The surface covered by the binder consists of two short helical stretches and the proline-rich loop between them, with a mix of aromatic, aliphatic and polar side chains. It belongs to a putative IS4/5 family transposase (DUF4096) from Paraburkholderia, and the sequence used here may be a single domain of that protein.

Target sequence: MLHIPLSDADWARVQSLFPELPSARGRPRRSDREILNAILWLHQHKEKWHRLPATFPPQQTCYLRYMTWRKSGVLEQVYERLPVCDPELSMS

The starting design was a 92-residue minibinder that met this surface with its third, fourth and fifth helices.

Starting sequence: SREDAEAAARFIDRLESRYGDRARDIAIRNIERALRENPGNPQKGVVDGQIYAMEELNQLGIITNAQADQAFDELMDELEERGLDFEEIMAQ

Backbone model:
């Protein structure tokens, strides 16, 4: 149901949760959007962190951002705003 | 535990050998900090400390994205060899 990487429309639904200004919009560097894509990809595929494809930001960066966003409640808000199944749901 | 102390020592030695004294010092500081943050859980502290060190080294440009992913893979391999699960450690 949710497509990863996120469409522009889906990203727009959560962008305000990531206070970095989009002054460098669309840059290929590590961004909150690319990190979120990695986290959502892992969750959707039920993969371990070291199985994250190298096309995503570094694994340690994604892990640390996941921990920060989980603790702060940002990930919960992401799931509330996106057309995503329950975080416990992947595909069944 | 002795295995956790040995894992920390291997990580520190590898970083010193590959990237020099500055990398060693960063590894030591991050592991010590993570152990303080996880009193009574040296297993999580050593794992977290390694990950914090990878991120700091990567942000400083001492290691590349590929080198950081390599270090993360090495951590995961070592945990697997010890019969430990990264996700279970992270959840503690």
């Amino acid at each position: 149901m949710l497509h990863i990487p996120l469409s522009d429309a889906d990203w727009a639904r959560v962008q305000s949760l990531f206070p970095e200004l989009p002054s460098a919009r669309g840059r290929p560097r590590r961004s909150d959007r690319e990190i979120l894509n990695a986290i959502l990809w892992l969750h959707q595929h039920k993969e371990k962190w070291h199985r994250l494809p190298a096309t995503f930001p570094p694994q340690q960066t994604c892990y640390l951002r996941y921990m920060t966003w989980r603790k702060s409640g940002v990930l919960e808000q992401v799931y509330e705003r996106l057309p995503v199944c329950d975080p416990e749901l992947s595909m069944s | 535990s002795r295995e956790d102390a040995e894992a920390a020592a291997r990580f520190i030695d590898r970083l010193e050998s590959r990237y020099g004294d500055r990398a060693r010092d960063i590894a030591i500081r991050n592991i010590e900090r993570a152990l303080r943050e996880n009193p009574g859980n040296p297993q999580k502290g050593v794992v977290d400390g390694q990950i914090y060190a990878m991120e700091e080294l990567n942000q400083l440009g001492i290691i590349t994205n590929a080198q950081a992913d390599q270090a993360f893979d090495e951590l995961m391999d070592e945990l697997e060899e010890r019969g430990l699960d990264f996700e279970e450690i992270m959840a503690q």

All structures, and all verdicts on whether a mutation strengthened, weakened or preserved binding, came from computation rather than measurement.

## Round 1: D69Y

Binder Asp69, on helix 4, lay against target Gln59 and hydrogen-bonded to its backbone. With tyrosine there, the design was predicted to bind more tightly and became the current lead.

Tyr69 reached across target Pro53, Ala54, Pro57, Pro58 and Gln59, making hydrogen bonds to the backbone of Pro53, Phe56 and Pro57. Binder Ala68 also settled against target Pro58, and binder Asp85 formed a salt bridge with target Lys48. Tyrosine probably suited this loop because its ring can rest on prolines while its hydroxyl meets exposed backbone.

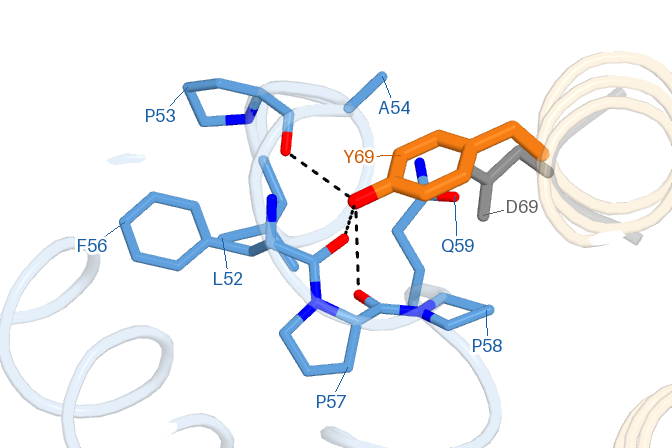
D69Y beside target Pro53, Phe56, Pro57 and Gln59, with the old side chain gray, the new one orange and target residues blue. Throughout, dashed lines are the polar contacts of just the one model drawn; the description keeps to bonds found in a majority of the models.

## Round 2: Y52L+N58Y

On binder helix 3, Tyr52 rested on target Leu64, while Asn58 only grazed target Arg30, Pro58, Gln60 and Thr61. The double mutant was a better predicted binder, so both mutations joined D69Y in the current lead.

Binder Leu52 kept the contact with target Leu64, and Tyr58 lay on target Pro58. Binder Asn65 gained hydrogen bonds to the target backbone at Ala54 and Phe56, and Tyr69 now also touched the target's own Leu52. A second ring against the loop may explain the gain, but neither mutation was tested alone.

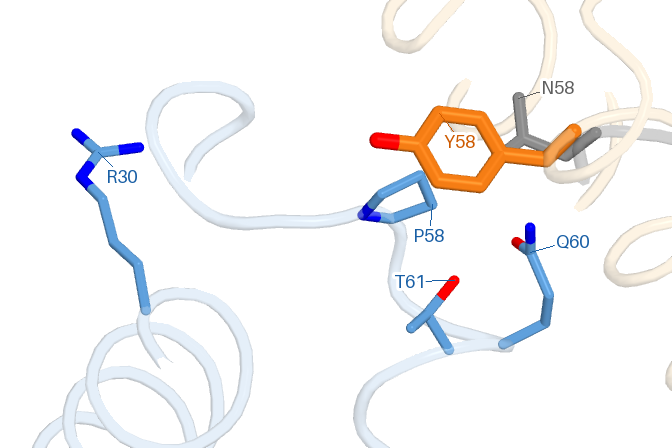
N58Y with target Arg30, Pro58, Gln60 and Thr61.

## Round 3: Y58L+Y69N

Binder Tyr58 sat on target Pro58, and Tyr69 spanned the target from Leu52 to Gln59. Replacing both gave a far poorer predicted binder, and the current lead stood.

Leu58 still touched target Pro58, but Asn69 reached only Gln59. Binder Asn65 lost its bonds to the loop backbone, and Ala68 left Pro58. Reduced coverage of the loop was the likely cause, although this round could not divide the cost between the mutations.

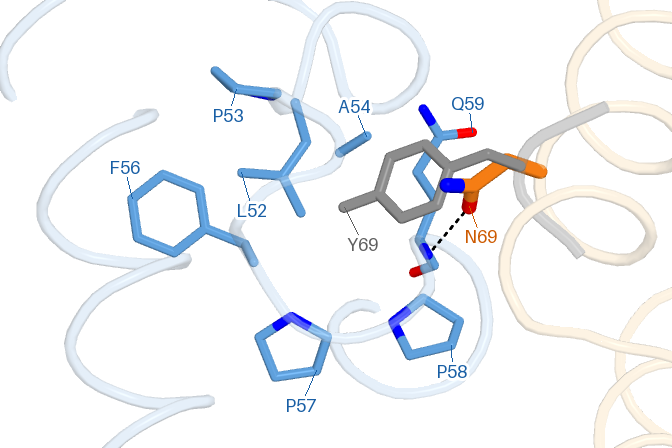
Y69N with target Leu52, Pro53, Pro57, Pro58 and Gln59.

## Round 4: Y69N

This time binder Tyr69, with its packing and hydrogen bonds along the target loop, was changed alone. The variant was predicted to bind more weakly and was set aside.

Asn69 again contacted only target Gln59, apparently too short to stand in for the ring and its hydroxyl. The drop was smaller than in round 3, which suggested that binder Tyr58 was worth more than leucine, at least alongside Asn69. Here Tyr58 also picked up contacts with target Arg27.

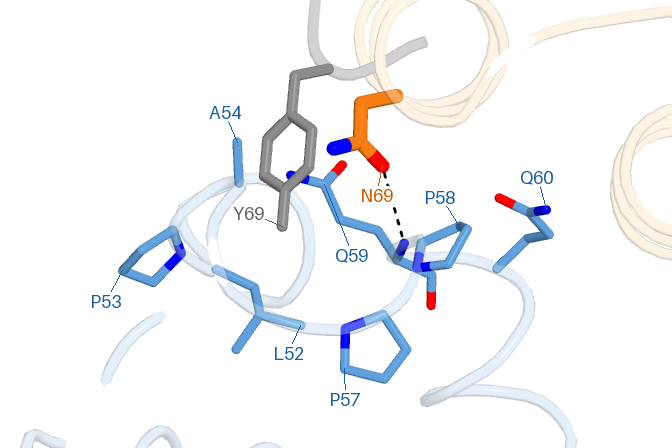
Y69N with target Pro53, Ala54, Pro58, Gln59 and Gln60.

## Round 5: F72T

Binder Phe72, on helix 4, nestled among target Trp49, His50, Gln59 and Gln60. Threonine made the design a much poorer predicted binder and was not kept.

Of those partners, Thr72 retained only Gln59. The phenyl ring had bridged the target's two helical stretches, and a small branched side chain probably left that space unfilled. New contacts from binder Glu87 to target Lys48 and Trp49 did not make up the difference.

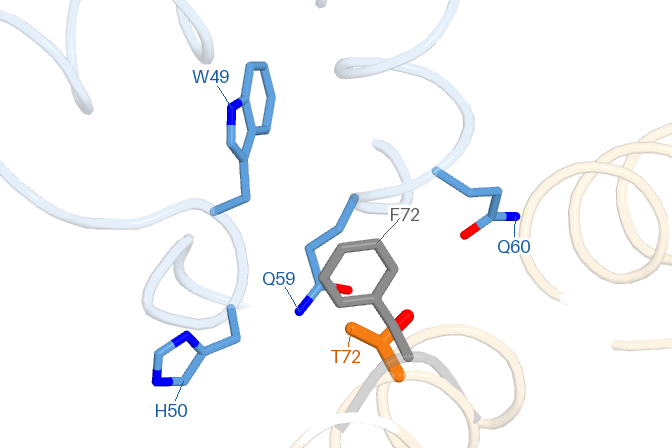
F72T with target Trp49, His50, Gln59 and Gln60.

## Round 6: E55D+Y69N

Binder Glu55, on helix 3, hydrogen-bonded to target Thr61 and leaned on Thr61 and Leu64, while Tyr69 covered the target loop. This pair was predicted to bind far more weakly than the current lead, which stayed in place.

Asp55 kept the hydrogen bond and the Leu64 contact but no longer packed against Thr61, and Asn69 was confined to target Gln59. Since the loss exceeded that of Y69N alone, glutamate's extra methylene probably contributed to the fit.

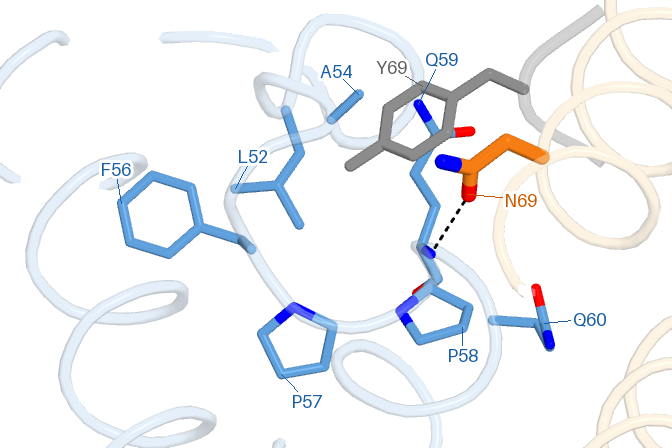
Y69N with target Leu52, Phe56, Pro57 and Gln59.

## Round 7: Y69D

Binder Tyr69, lying along the target's prolines, was returned to the starting aspartate. The result was a far poorer predicted binder, and tyrosine was retained.

Like asparagine, Asp69 touched only target Gln59 and bonded to its backbone, and binder Ala68 again lost target Pro58. The contacts did not clearly explain why aspartate fared worse than asparagine. The cost of partly burying a charge near backbone carbonyls is one possibility.

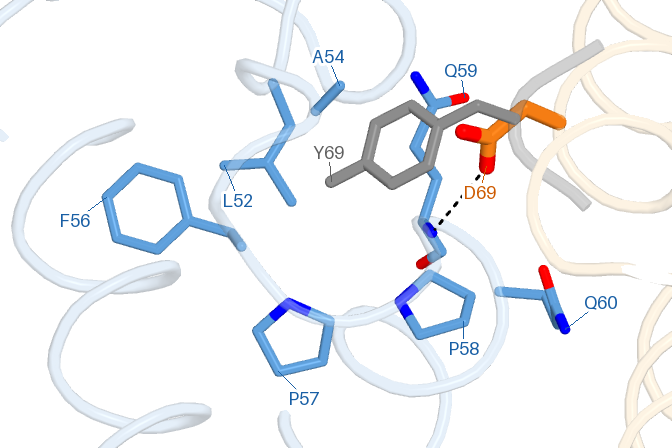
Y69D with target Ala54, Phe56, Pro57, Pro58 and Gln59.

## Round 8: M54Q+F86S

Binder Met54, on helix 3, touched target Gln60, and binder Phe86, on helix 5, touched target Tyr63. Predicted binding was about the same after both were replaced, so neither mutation was carried forward.

Gln54 stayed against Gln60 and added a hydrogen bond to it, whereas Ser86 had no lasting contact with the target. Binder Lys44 and Asp48 formed hydrogen bonds to target Tyr63, while Asn65 lost its bonds to the loop. Either both positions were tolerant, or gains and losses cancelled.

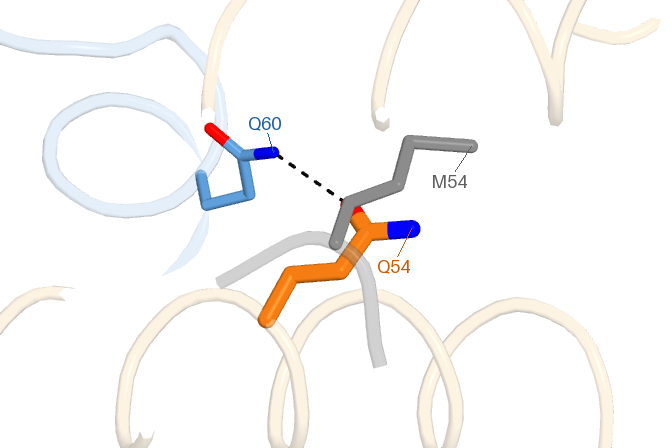
M54Q with target Gln60.

## Round 9: M90V

Binder Met90, near the end of helix 5, also rested on target Tyr63. The valine variant was predicted to bind about as tightly, leaving the current lead unchanged.

Val90 still reached Tyr63, so a smaller hydrophobic side chain seemed sufficient at this edge of the interface.

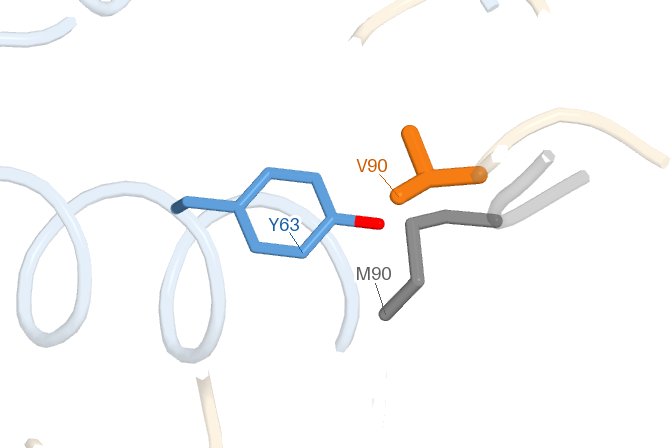
M90V with target Tyr63.

## Round 10: E55L+A68N

Binder Glu55 engaged target Thr61 and Leu64, and the methyl group of binder Ala68, on helix 4, met target Pro58. Together the mutations produced a much poorer predicted binder and were dropped.

The variant could not be placed reliably on the target, so its contacts were unknown. Leucine cannot make glutamate's side-chain hydrogen bond, and asparagine may have crowded Pro58. Either or both could have been responsible.

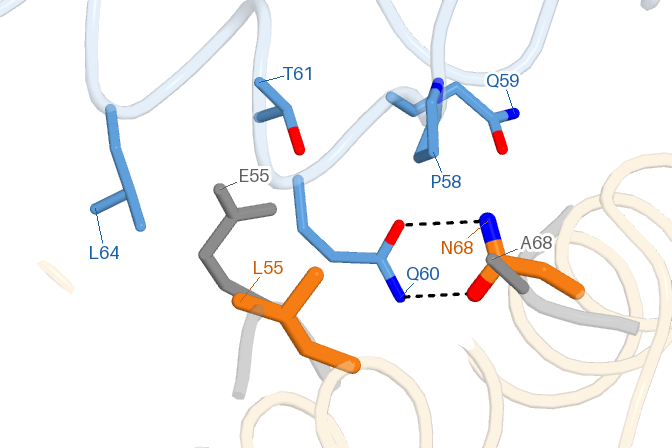
E55L+A68N with target Pro58, Gln59, Gln60, Thr61 and Leu64.

## Round 11: M76Y+E87W

Binder Met76, on helix 4, lay against target His50, and binder Glu87, on helix 5, touched and hydrogen-bonded to target Trp49. With aromatics at both sites, the design was predicted to bind far more weakly and was not adopted.

The binder sat differently on the target. Tyr76 met target Glu47 and Lys48, while Trp87 contacted target Leu42, His43, Lys46 and Tyr66 and bonded to the Glu47 backbone. The added bulk may not have fitted the earlier arrangement, though neither mutation could be singled out.

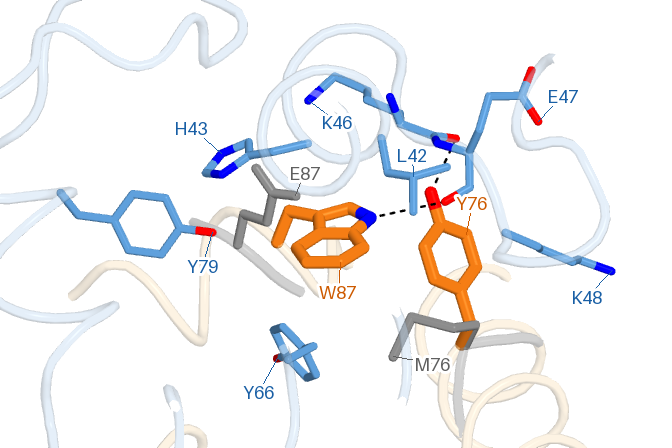
M76Y+E87W, with the old binder laid onto the new pose, near target Leu42, His43, Glu47, Lys48 and Tyr66.

## Round 12: M54S

Binder Met54, whose only partner was target Gln60, was shortened to serine. The variant was a comparable predicted binder, and the current lead kept methionine.

Ser54 still touched Gln60, which gained a hydrogen bond from binder Glu55 and lost its contact with Phe72. Together with round 8, this suggested that position 54 did not need a long hydrophobic side chain.

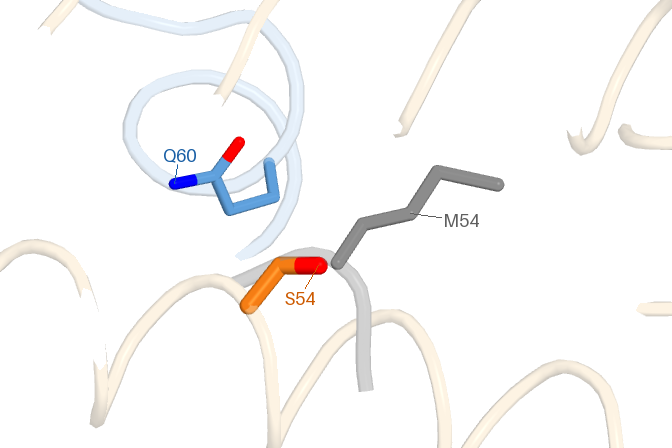
M54S with target Gln60.

## Round 13: A68M

Binder Ala68, in contact with target Pro58, was changed on its own. Methionine gave a far poorer predicted binder, so alanine stayed.

No dependable model of the complex emerged. The likeliest reading was that helix 4 approached the loop too closely to admit a long side chain. Crowding at this position could also have contributed in round 10.

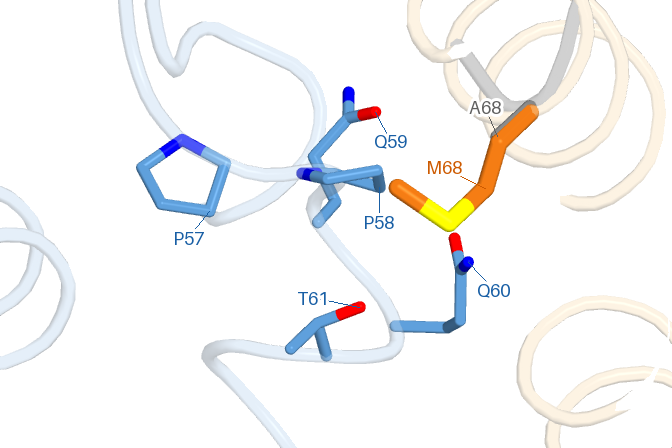
A68M, with the variant laid onto the earlier design's pose, near target Pro57, Pro58, Gln59 and Gln60.

## Round 14: D73N

Binder Asp73, on helix 4, had no consistent contact with the target. The asparagine variant was predicted to bind more tightly and took over as the current lead.

Asn73 lay against target His50 and hydrogen-bonded to target Gln59, and binder Phe86 gained a contact with target Trp49. The amide is nearly the same size as the carboxylate, but it is neutral and can donate hydrogen bonds, which probably let it settle into this polar patch.

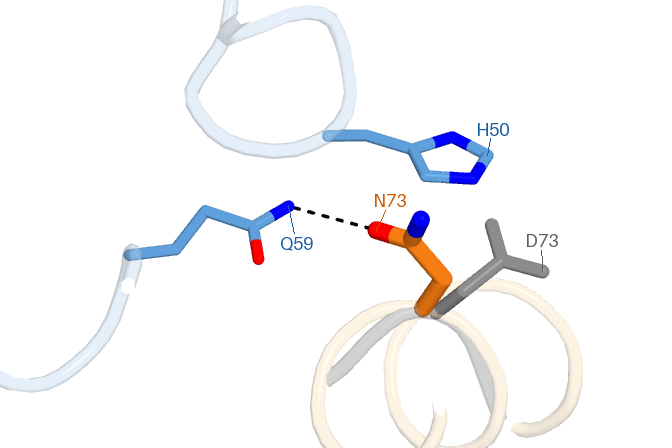
D73N with target His50 and Gln59.

## Round 15: A68T+F72T

In the current lead, binder Ala68 touched target Pro58, and binder Phe72 touched target Trp49, Gln59 and Gln60. With threonine at both positions, the design was predicted to bind much more weakly and was discarded.

Its placement on the target was too uncertain to assign contacts. F72T had already been costly alone, so the share due to A68T was unclear. Still, every variant that enlarged Ala68 lacked a reliable pose, consistent with a tight space there.

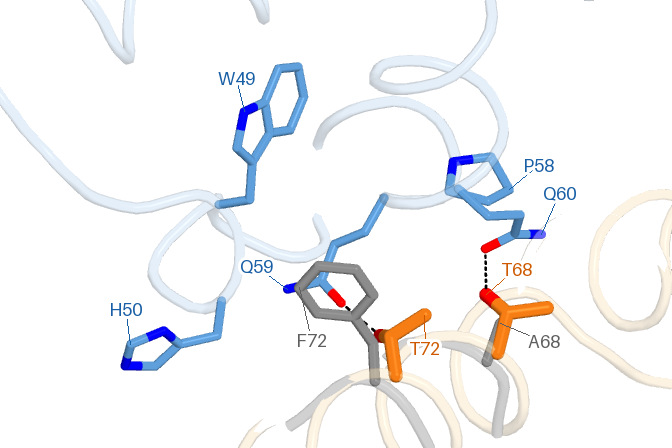
A68T+F72T with target Trp49, His50, Pro58, Gln59 and Gln60.

## Round 16: N65D+Y69N

Binder Asn65, on helix 4, bonded to the backbone of target Ala54 and touched Pro58, next to Tyr69 on the same target loop. The double mutant was a poorer predicted binder and did not replace the current lead.

Asp65 kept the Pro58 contact and traded the backbone bond for a salt bridge with target Arg30. Asn69 once more reached only target Gln59. The decline resembled that of Y69N alone in an earlier lead, so the salt bridge apparently could not compensate for the missing tyrosine.

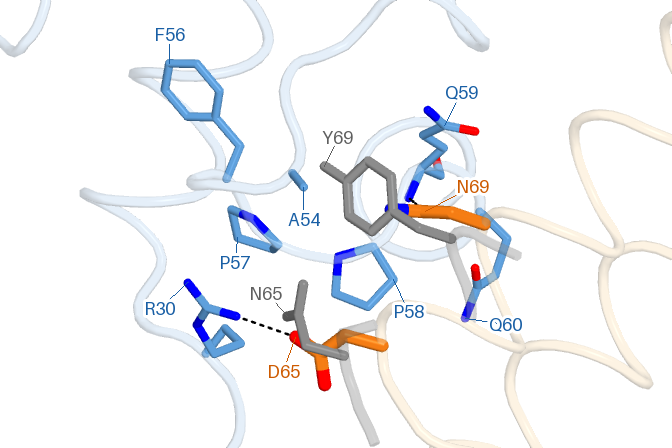
N65D+Y69N with target Arg30, Ala54, Pro58 and Gln59.

## The final design

The best design was that of round 14, carrying Y52L+N58Y+D69Y+D73N. It was predicted to bind far more tightly than the start, and its interface was modelled with confidence.

Final sequence: SREDAEAAARFIDRLESRYGDRARDIAIRNIERALRENPGNPQKGVVDGQILAMEELYQLGIITNAQAYQAFNELMDELEERGLDFEEIMAQ

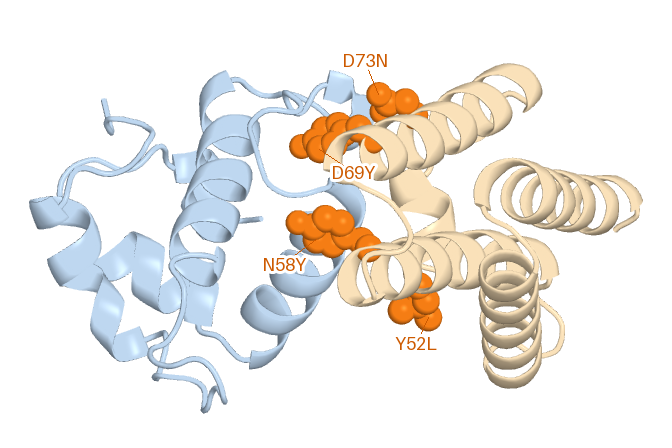
The final complex, with the target pale blue, the binder pale orange and the side chains that differ from the start as orange spheres.

## What this target wants

The predictions favored an interface carried by binder helix 4. That meant tyrosine at 69 to cover the target's proline-rich loop and bond to its backbone, phenylalanine at 72 to bridge target Trp49, Gln59 and Gln60, and a small alanine at 68 against target Pro58. At 73, a neutral amide was preferred to an acid beside target His50 and Gln59.

On binder helix 3, they favored Tyr58 on target Pro58, Leu52 on target Leu64 and Glu55 at target Thr61, although this evidence came only from paired mutations. Binder positions 54 and 90 accepted smaller side chains, as did 86 in one pairing.

The changes to avoid, by these predictions, were short polar residues at 69, loss of the ring at 72, added bulk at 68, large aromatics at 76 and 87 together, and probably any shortening of Glu55.